Designing a nanobody against D,D-heptose 1,7-bisphosphate phosphatase

The starting design is a nanobody that lays its CDR3 loop along a strand of the target, D,D-heptose 1,7-bisphosphate phosphatase, and reaches onto the neighbouring helices. Everything said here about structure and binding comes from computational prediction, with nothing measured.

Target: MKLIILDRDGVLNHDRDDFVKSADEWVPIEGSMDAVAFLKQADYTVVVATNQSGIGRHYFTMQDLNEMHEKLHRLAREAGGGIDGIWFCPHTDSARCHCRKPKPGMVEDILDRFNMSAEGVYMVGDSLRDLQAIAAVGGQPVLVLTGKGKKTLAAGGLPENTQVFDDLLAFAKHLNTQPAPQQDALCSG

Starting nanobody: QVQLVESGGGMVQPGGSLRLSCAASGFTFSKRDMSWVRRAPGKGPEWVSYISSDGSEKLYADSVKGRFTISRDNAKNTLYLQMNSLKPEDTALYYCARGFGIIFDDFYWGQGTQVTVSS

The predicted pose of the binder on its target:
């Protein structure tokens, strides 16, 4: 089984300084739904792992989050792809939970749900915490330069072997270009 | 071989009560946060409630807050959902899950337990 874990904000949809609080405010990044379709065509199971502290801060409700994720699921399907699952963490830093990235709790739950090791599993994010969450379990970090990605790259300190792409679509096309299966130098193992 | 087995559903009238159970095996239940998820007819899955591994934090969807109570018994590896003041819109197939994960593919869900609220 091939598994890829995506951050939501800054990877699939435009991020907001005042939080994405409703389905109306959830706006896909151009090409991101097509990217999901390319990943599904390459036989990836595609899941989302997202920090959603707006719940813990009471800026929006679980109903609002459900509606955002129904929109994501619908738009991905309309583009010919799909999202197989969504994990979220509703906590703020002060809650000291186990799920908030850069802690690997959501990644561990995903791997456990699919009965997989982290080896060869990609996680795509725009922030250092995304890269750290997957690196902590030995997976493959991928940075996209959408959202906060350029700032993240410029700040440095990326986990070893982090791959960098302009956006999710560029990464998805990279994975989907093989006329026959070959090991890419991007995956160790 | 992780197993989550839901039970306690049934048919009730509006205003009635039910208590759902989820028996867990194949993992260390006391170390895992748990959720209840439901799927209404013709709709996608909806997160309902969450409880932390030690039971110290509980969260609810606005639609059920004040009516539903999540709890767990770590000695019995069992998760519970007490549902009071049931409404027709609570009619759904209910599942338990580890963490805050929602899977859209039905293959990855167990049987669940059916709750039907009708007059």

Numbering is sequential along each chain, with no antibody scheme. In CDR3, I102 and F104 form backbone hydrogen bonds with target I86 and D84, while F100, I103 and Y108 pack nearby. Binder R32 and R98 meet an acidic patch on a target helix, and framework W47 rests on target M62 and F88. Each mutant is made from the current lead, initially this design, and compared with it.

R98E/I102R changes the arginine that forms a salt bridge with target D112 and the isoleucine that pairs with target I86. The mutant ranks far worse, and its placement on the target is unreliable. Glutamate may repel the acidic patch, and arginine may fit poorly beside the strand, but the two effects cannot be separated.

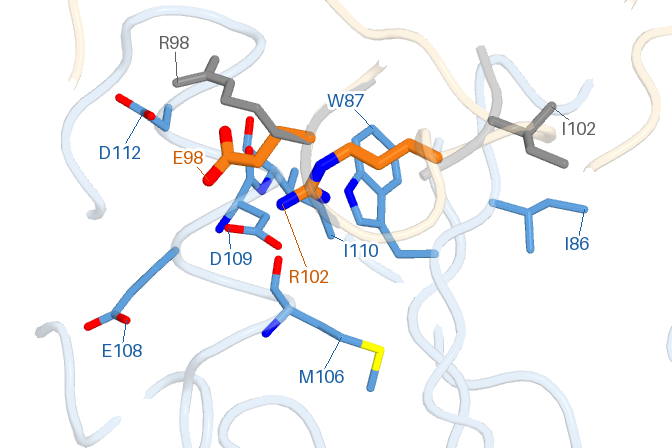
R98E/I102R is laid onto the earlier pose near target I86, D109 and D112, with old side chains gray, new ones orange and target residues blue. Each close-up shows one of several predicted models, with close polar atoms joined by dashes; the text counts only contacts that most of the models share.

F104H replaces the ring lying against target H73 and the stretch from I83 to I86. Predicted affinity falls. Histidine keeps the backbone bond to target D84 but packs only against H73, suggesting that a smaller, more polar ring covers this surface less well.

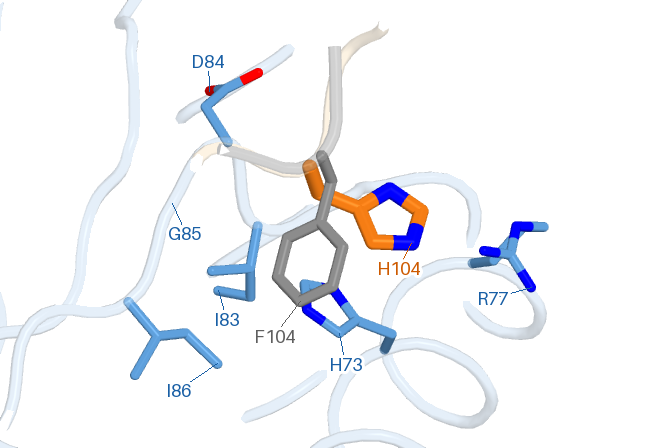
F104H is shown with target H73 and I83 to I86.

I102L/F104H alters both residues that pair with the target backbone, at I86 and D84. Computed binding goes down sharply, and no dependable pose emerges. Since F104H alone costs less, leucine probably adds to the damage, perhaps because it branches farther from the backbone than isoleucine.

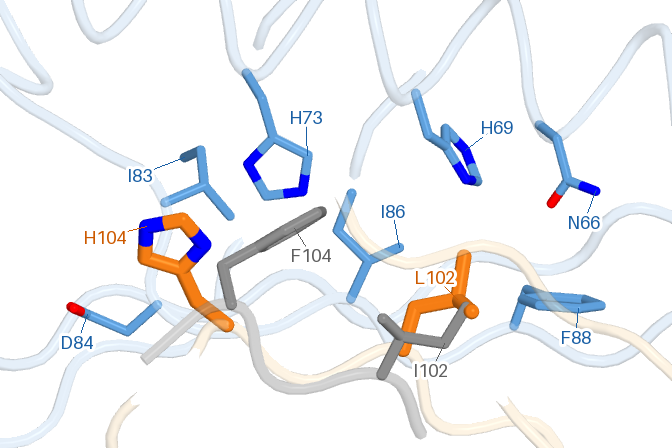
I102L/F104H appears beside target H73, D84, I86 and F88.

R32S removes the CDR1 arginine that forms salt bridges with target D109 and D112. The ranking hardly moves. Serine makes no lasting contact, while binder W47 gains a backbone hydrogen bond to target N66. The lost bridges may be worth little, as is common where water competes for charged groups.

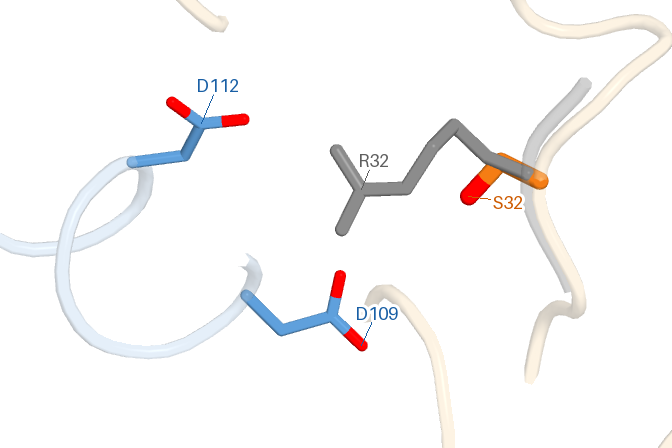
R32S is shown with target D109 and D112.

F100Y adds a hydroxyl to the ring that sits on target F88 and P90. This mutant ranks worse. Tyrosine keeps both contacts and reaches target H91, but binder R32 loses its bridge to target D112, and binder F104 leaves target I83. Accommodating the hydroxyl may disturb the fit elsewhere.

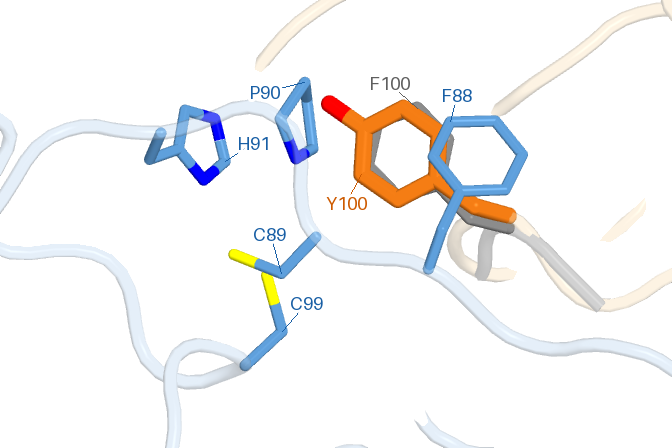
F100Y appears with target F88, P90 and H91.

I102V trims a carbon from the residue paired with target I86. Predicted affinity holds steady. The backbone bond remains, and valine, also nonpolar and branched at its beta carbon, seems to supply what matters here.

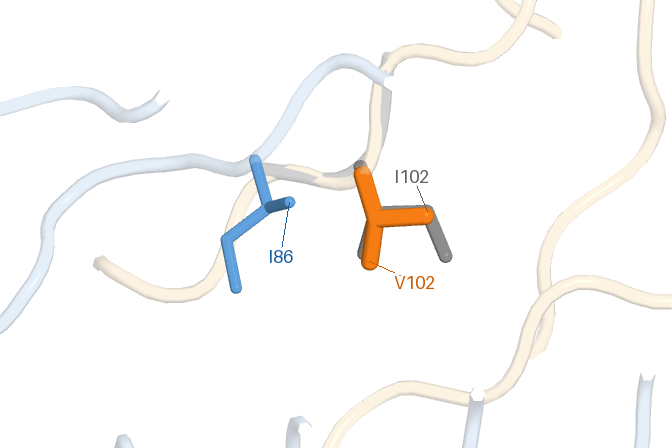
I102V is shown beside target I86.

K31R exchanges positive side chains at a CDR1 position with no stable target contact. Computed binding is essentially unchanged. Binder W47 picks up a backbone hydrogen bond to target N66, but the arginine finds no partner, probably because it lies too far away.

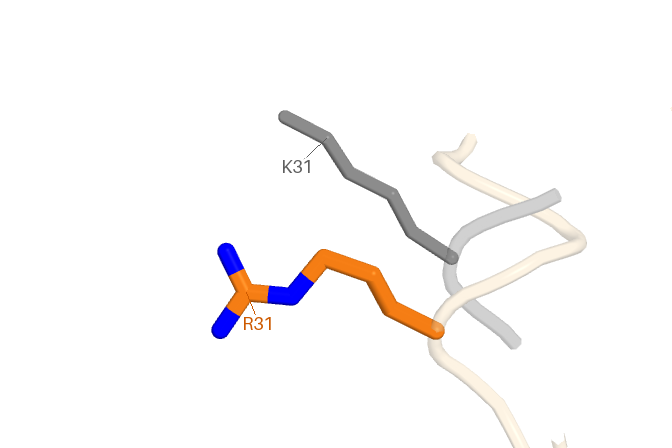
K31R is shown with no target residue near enough to draw.

I103S puts a small polar residue where isoleucine packs against target W87 and R113. Predicted affinity falls. Serine hydrogen-bonds to the backbone of target D84, but the old packing disappears. Binder Y108 also loses target R113 and F114, and binder F104 loses target I83. The new bond apparently cannot repay these losses.

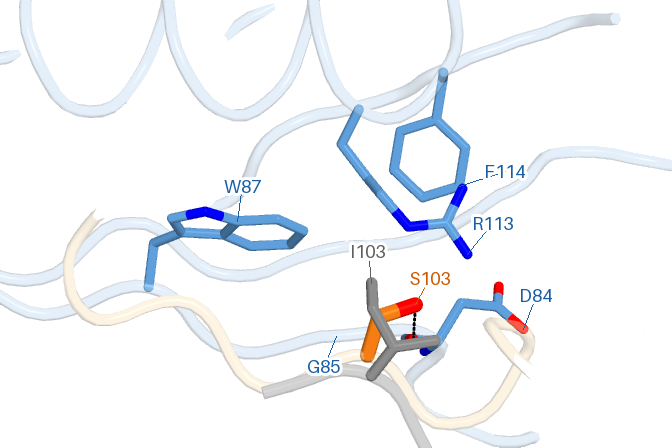
I103S appears among target D84, W87, R113 and F114.

R32Y/F104Y replaces the arginine facing target D109 and D112 and the phenylalanine covering target H73 and I83 to I86. The mutant ranks better and becomes the current lead. Y104 keeps the backbone bond and most of the packing, and adds a hydrogen bond to target H73. Y32 has no persistent contact, but binder R98 now bridges to target D109 as well. Either mutation, or both, could account for the gain.

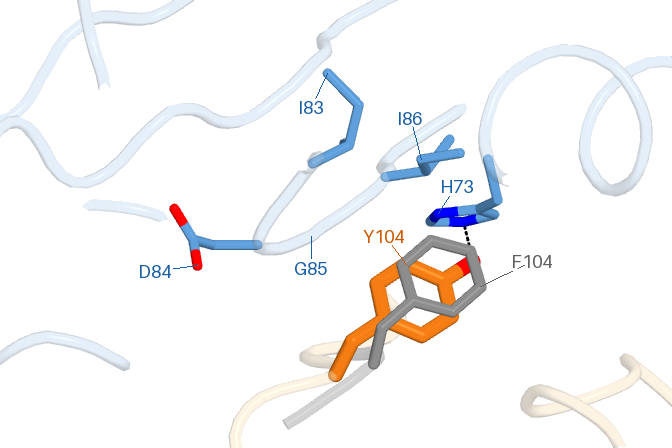
F104Y is shown with target H73 and I83 to I86.

Y104I removes the ring that bonds to target H73 and lies along target D84 to I86. Computed binding goes down steeply, and the nanobody can no longer be placed with confidence. A branched aliphatic side chain is probably a poor substitute for a broad, flat ring.

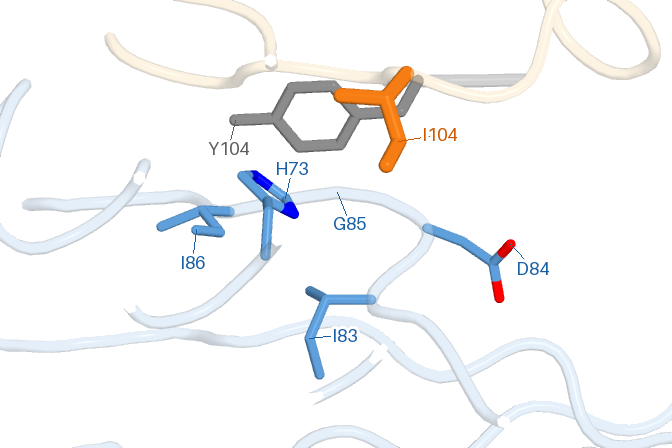
Y104I appears with target H73, D84 and I86.

Y108L changes the tyrosine resting on target F114. It ranks worse. Leucine makes a backbone hydrogen bond to target R113, and binder F107 takes up contacts with target D84, R113 and F114. However, binder I103 loses target R113 and F114, and Y104 loses its bond to target H73. The ring at 108 may help organize the loop.

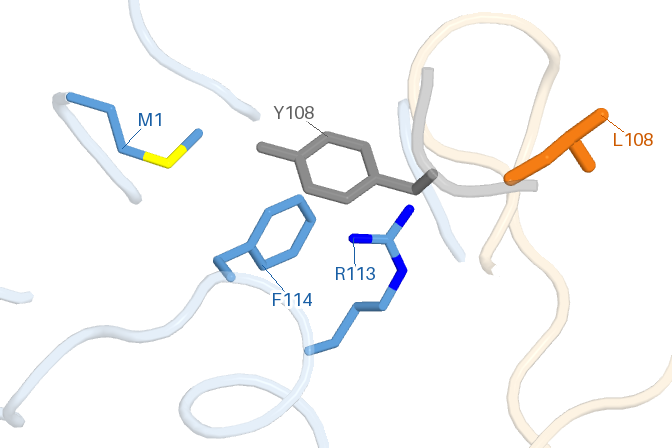
Y108L is shown with target M1, R113 and F114.

I103Y enlarges the side chain that now touches target W87, R113 and F114. Predicted affinity falls. Tyrosine touches the same residues, so its own contacts do not explain the result. Binder D105 comes close to target D84, however, and repulsion between the acids may contribute.

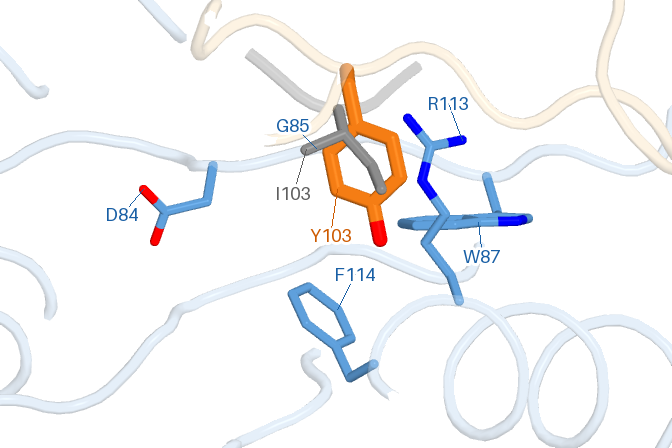
I103Y appears with target D84, W87, R113 and F114.

I102V/Y104F shortens the residue paired with target I86 and removes the hydroxyl bonded to target H73. The mutant ranks about level with the current lead, which stays. Both backbone bonds survive, and phenylalanine packs against target H73, G85 and I86. Binder I103 loses target F114, and binder D105 again nears target D84. Since I102V alone is neutral in the starting design, the hydroxyl at 104 seems to matter little.

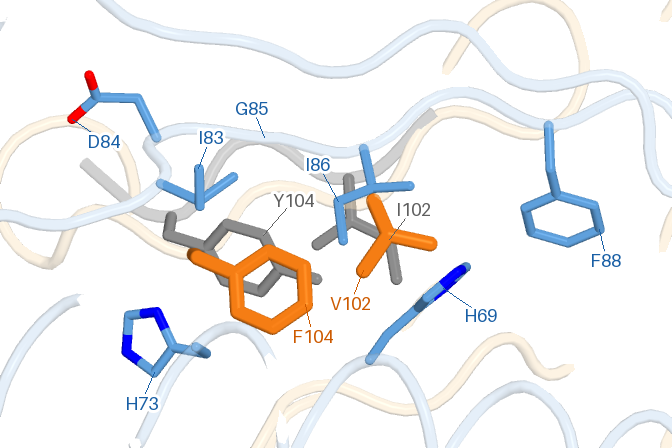
I102V/Y104F is shown with target H73, D84, G85 and I86.

G101Q gives a side chain to a glycine that only grazes target I86, W87 and R113. Predicted affinity rises, and the mutation joins R32Y/F104Y in the current lead. Glutamine lies against target W87 and hydrogen-bonds to R113, while binder F100 gains a backbone bond with target F88. Filling this space and extending the backbone pairing probably outweigh the loss of I103's contact with target F114 and Y104's bond to target H73.

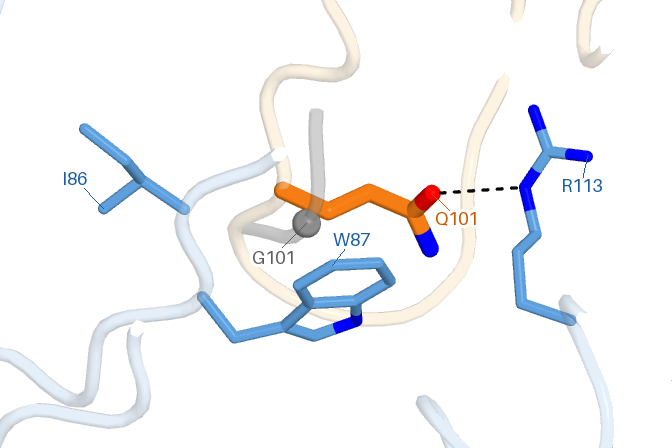
G101Q appears beside target I86, W87 and R113.

Y104E puts an acid in place of the ring now packed against target H73 and I86. Computed binding goes down. Glutamate keeps the backbone bond and touches target D84, but the nanobody shifts. Among other changes, Q101 trades target R113 for D109, and F100 leaves target M62. Losing the ring and placing a negative charge near an aspartate are both plausible costs.

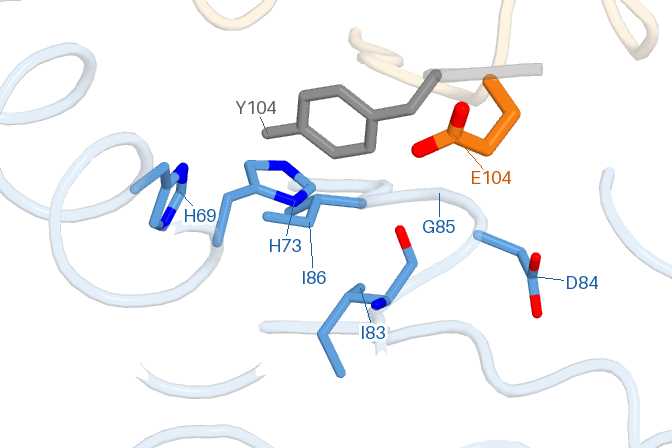
Y104E is shown with target H73, D84 and I86.

D105N turns an aspartate that just brushes target D84 into its neutral amide. The mutant ranks better and becomes the current lead. Asparagine packs against target D84 and bonds to it, both backbone to backbone and through a further hydrogen bond. Binder Y104 also settles against that aspartate, and Y108 packs and hydrogen-bonds with target T45. Binder Q101 and I103 lose their contacts with target R113, and Y50 its bond to target H91. Removing a like charge probably lets the loop close onto the target.

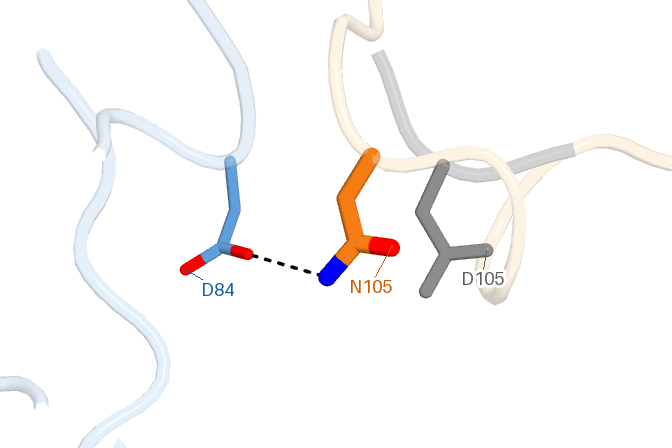
D105N appears beside target D84.

I102T introduces a hydroxyl at the residue whose backbone pairs with target I86. Predicted affinity falls a long way. That bond survives, but the pose moves. Framework E46 and W47 gain contacts with target N66, while Y104 leaves target I86 and N105 loses its backbone bond to target D84. Threonine is shaped much like the tolerated valine, so polarity is the likely problem.

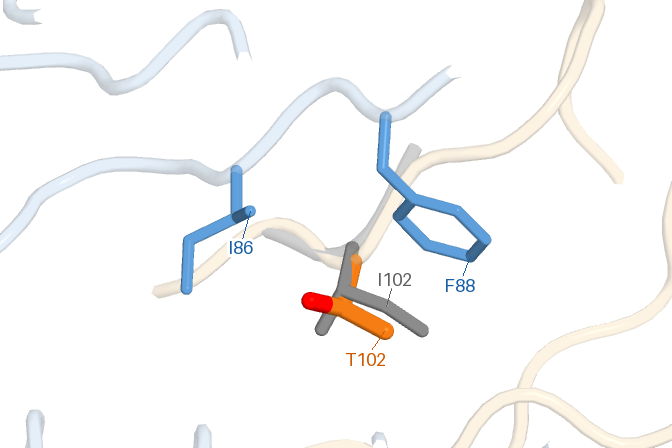
I102T is shown with target I86 and F88.

The best design overall carries R32Y/G101Q/F104Y/D105N. It ranks far better than the start, and its interface is predicted with confidence.

Final nanobody: QVQLVESGGGMVQPGGSLRLSCAASGFTFSKYDMSWVRRAPGKGPEWVSYISSDGSEKLYADSVKGRFTISRDNAKNTLYLQMNSLKPEDTALYYCARGFQIIYNDFYWGQGTQVTVSS

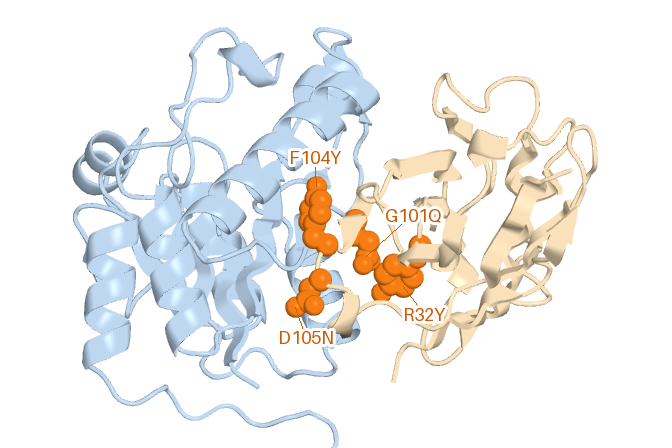
The final complex shows the target in pale blue and the binder in pale orange, with side chains that differ from the start as orange spheres.

The predictions favor a CDR3 whose backbone pairs with the target, position 100 with F88, 102 with I86, and 104 and 105 with D84. Along that stretch they prefer phenylalanine over tyrosine at 100, glutamine at 101 and isoleucine at 103 against target W87, and a nonpolar, beta-branched isoleucine or valine at 102. Position 104 does best with phenylalanine or tyrosine over target H73 and I86, and 105 with a neutral amide facing target D84.

Around this core, the favored design keeps R98 at target D109 and D112, Y108 against target T45 and F114, and W47 on target M62, while CDR1 positions 31 and 32 tolerate the changes tried. The predictions argue against acids near target D84, threonine and probably leucine at 102, serine or tyrosine at 103, and giving up the large rings at 104 and 108.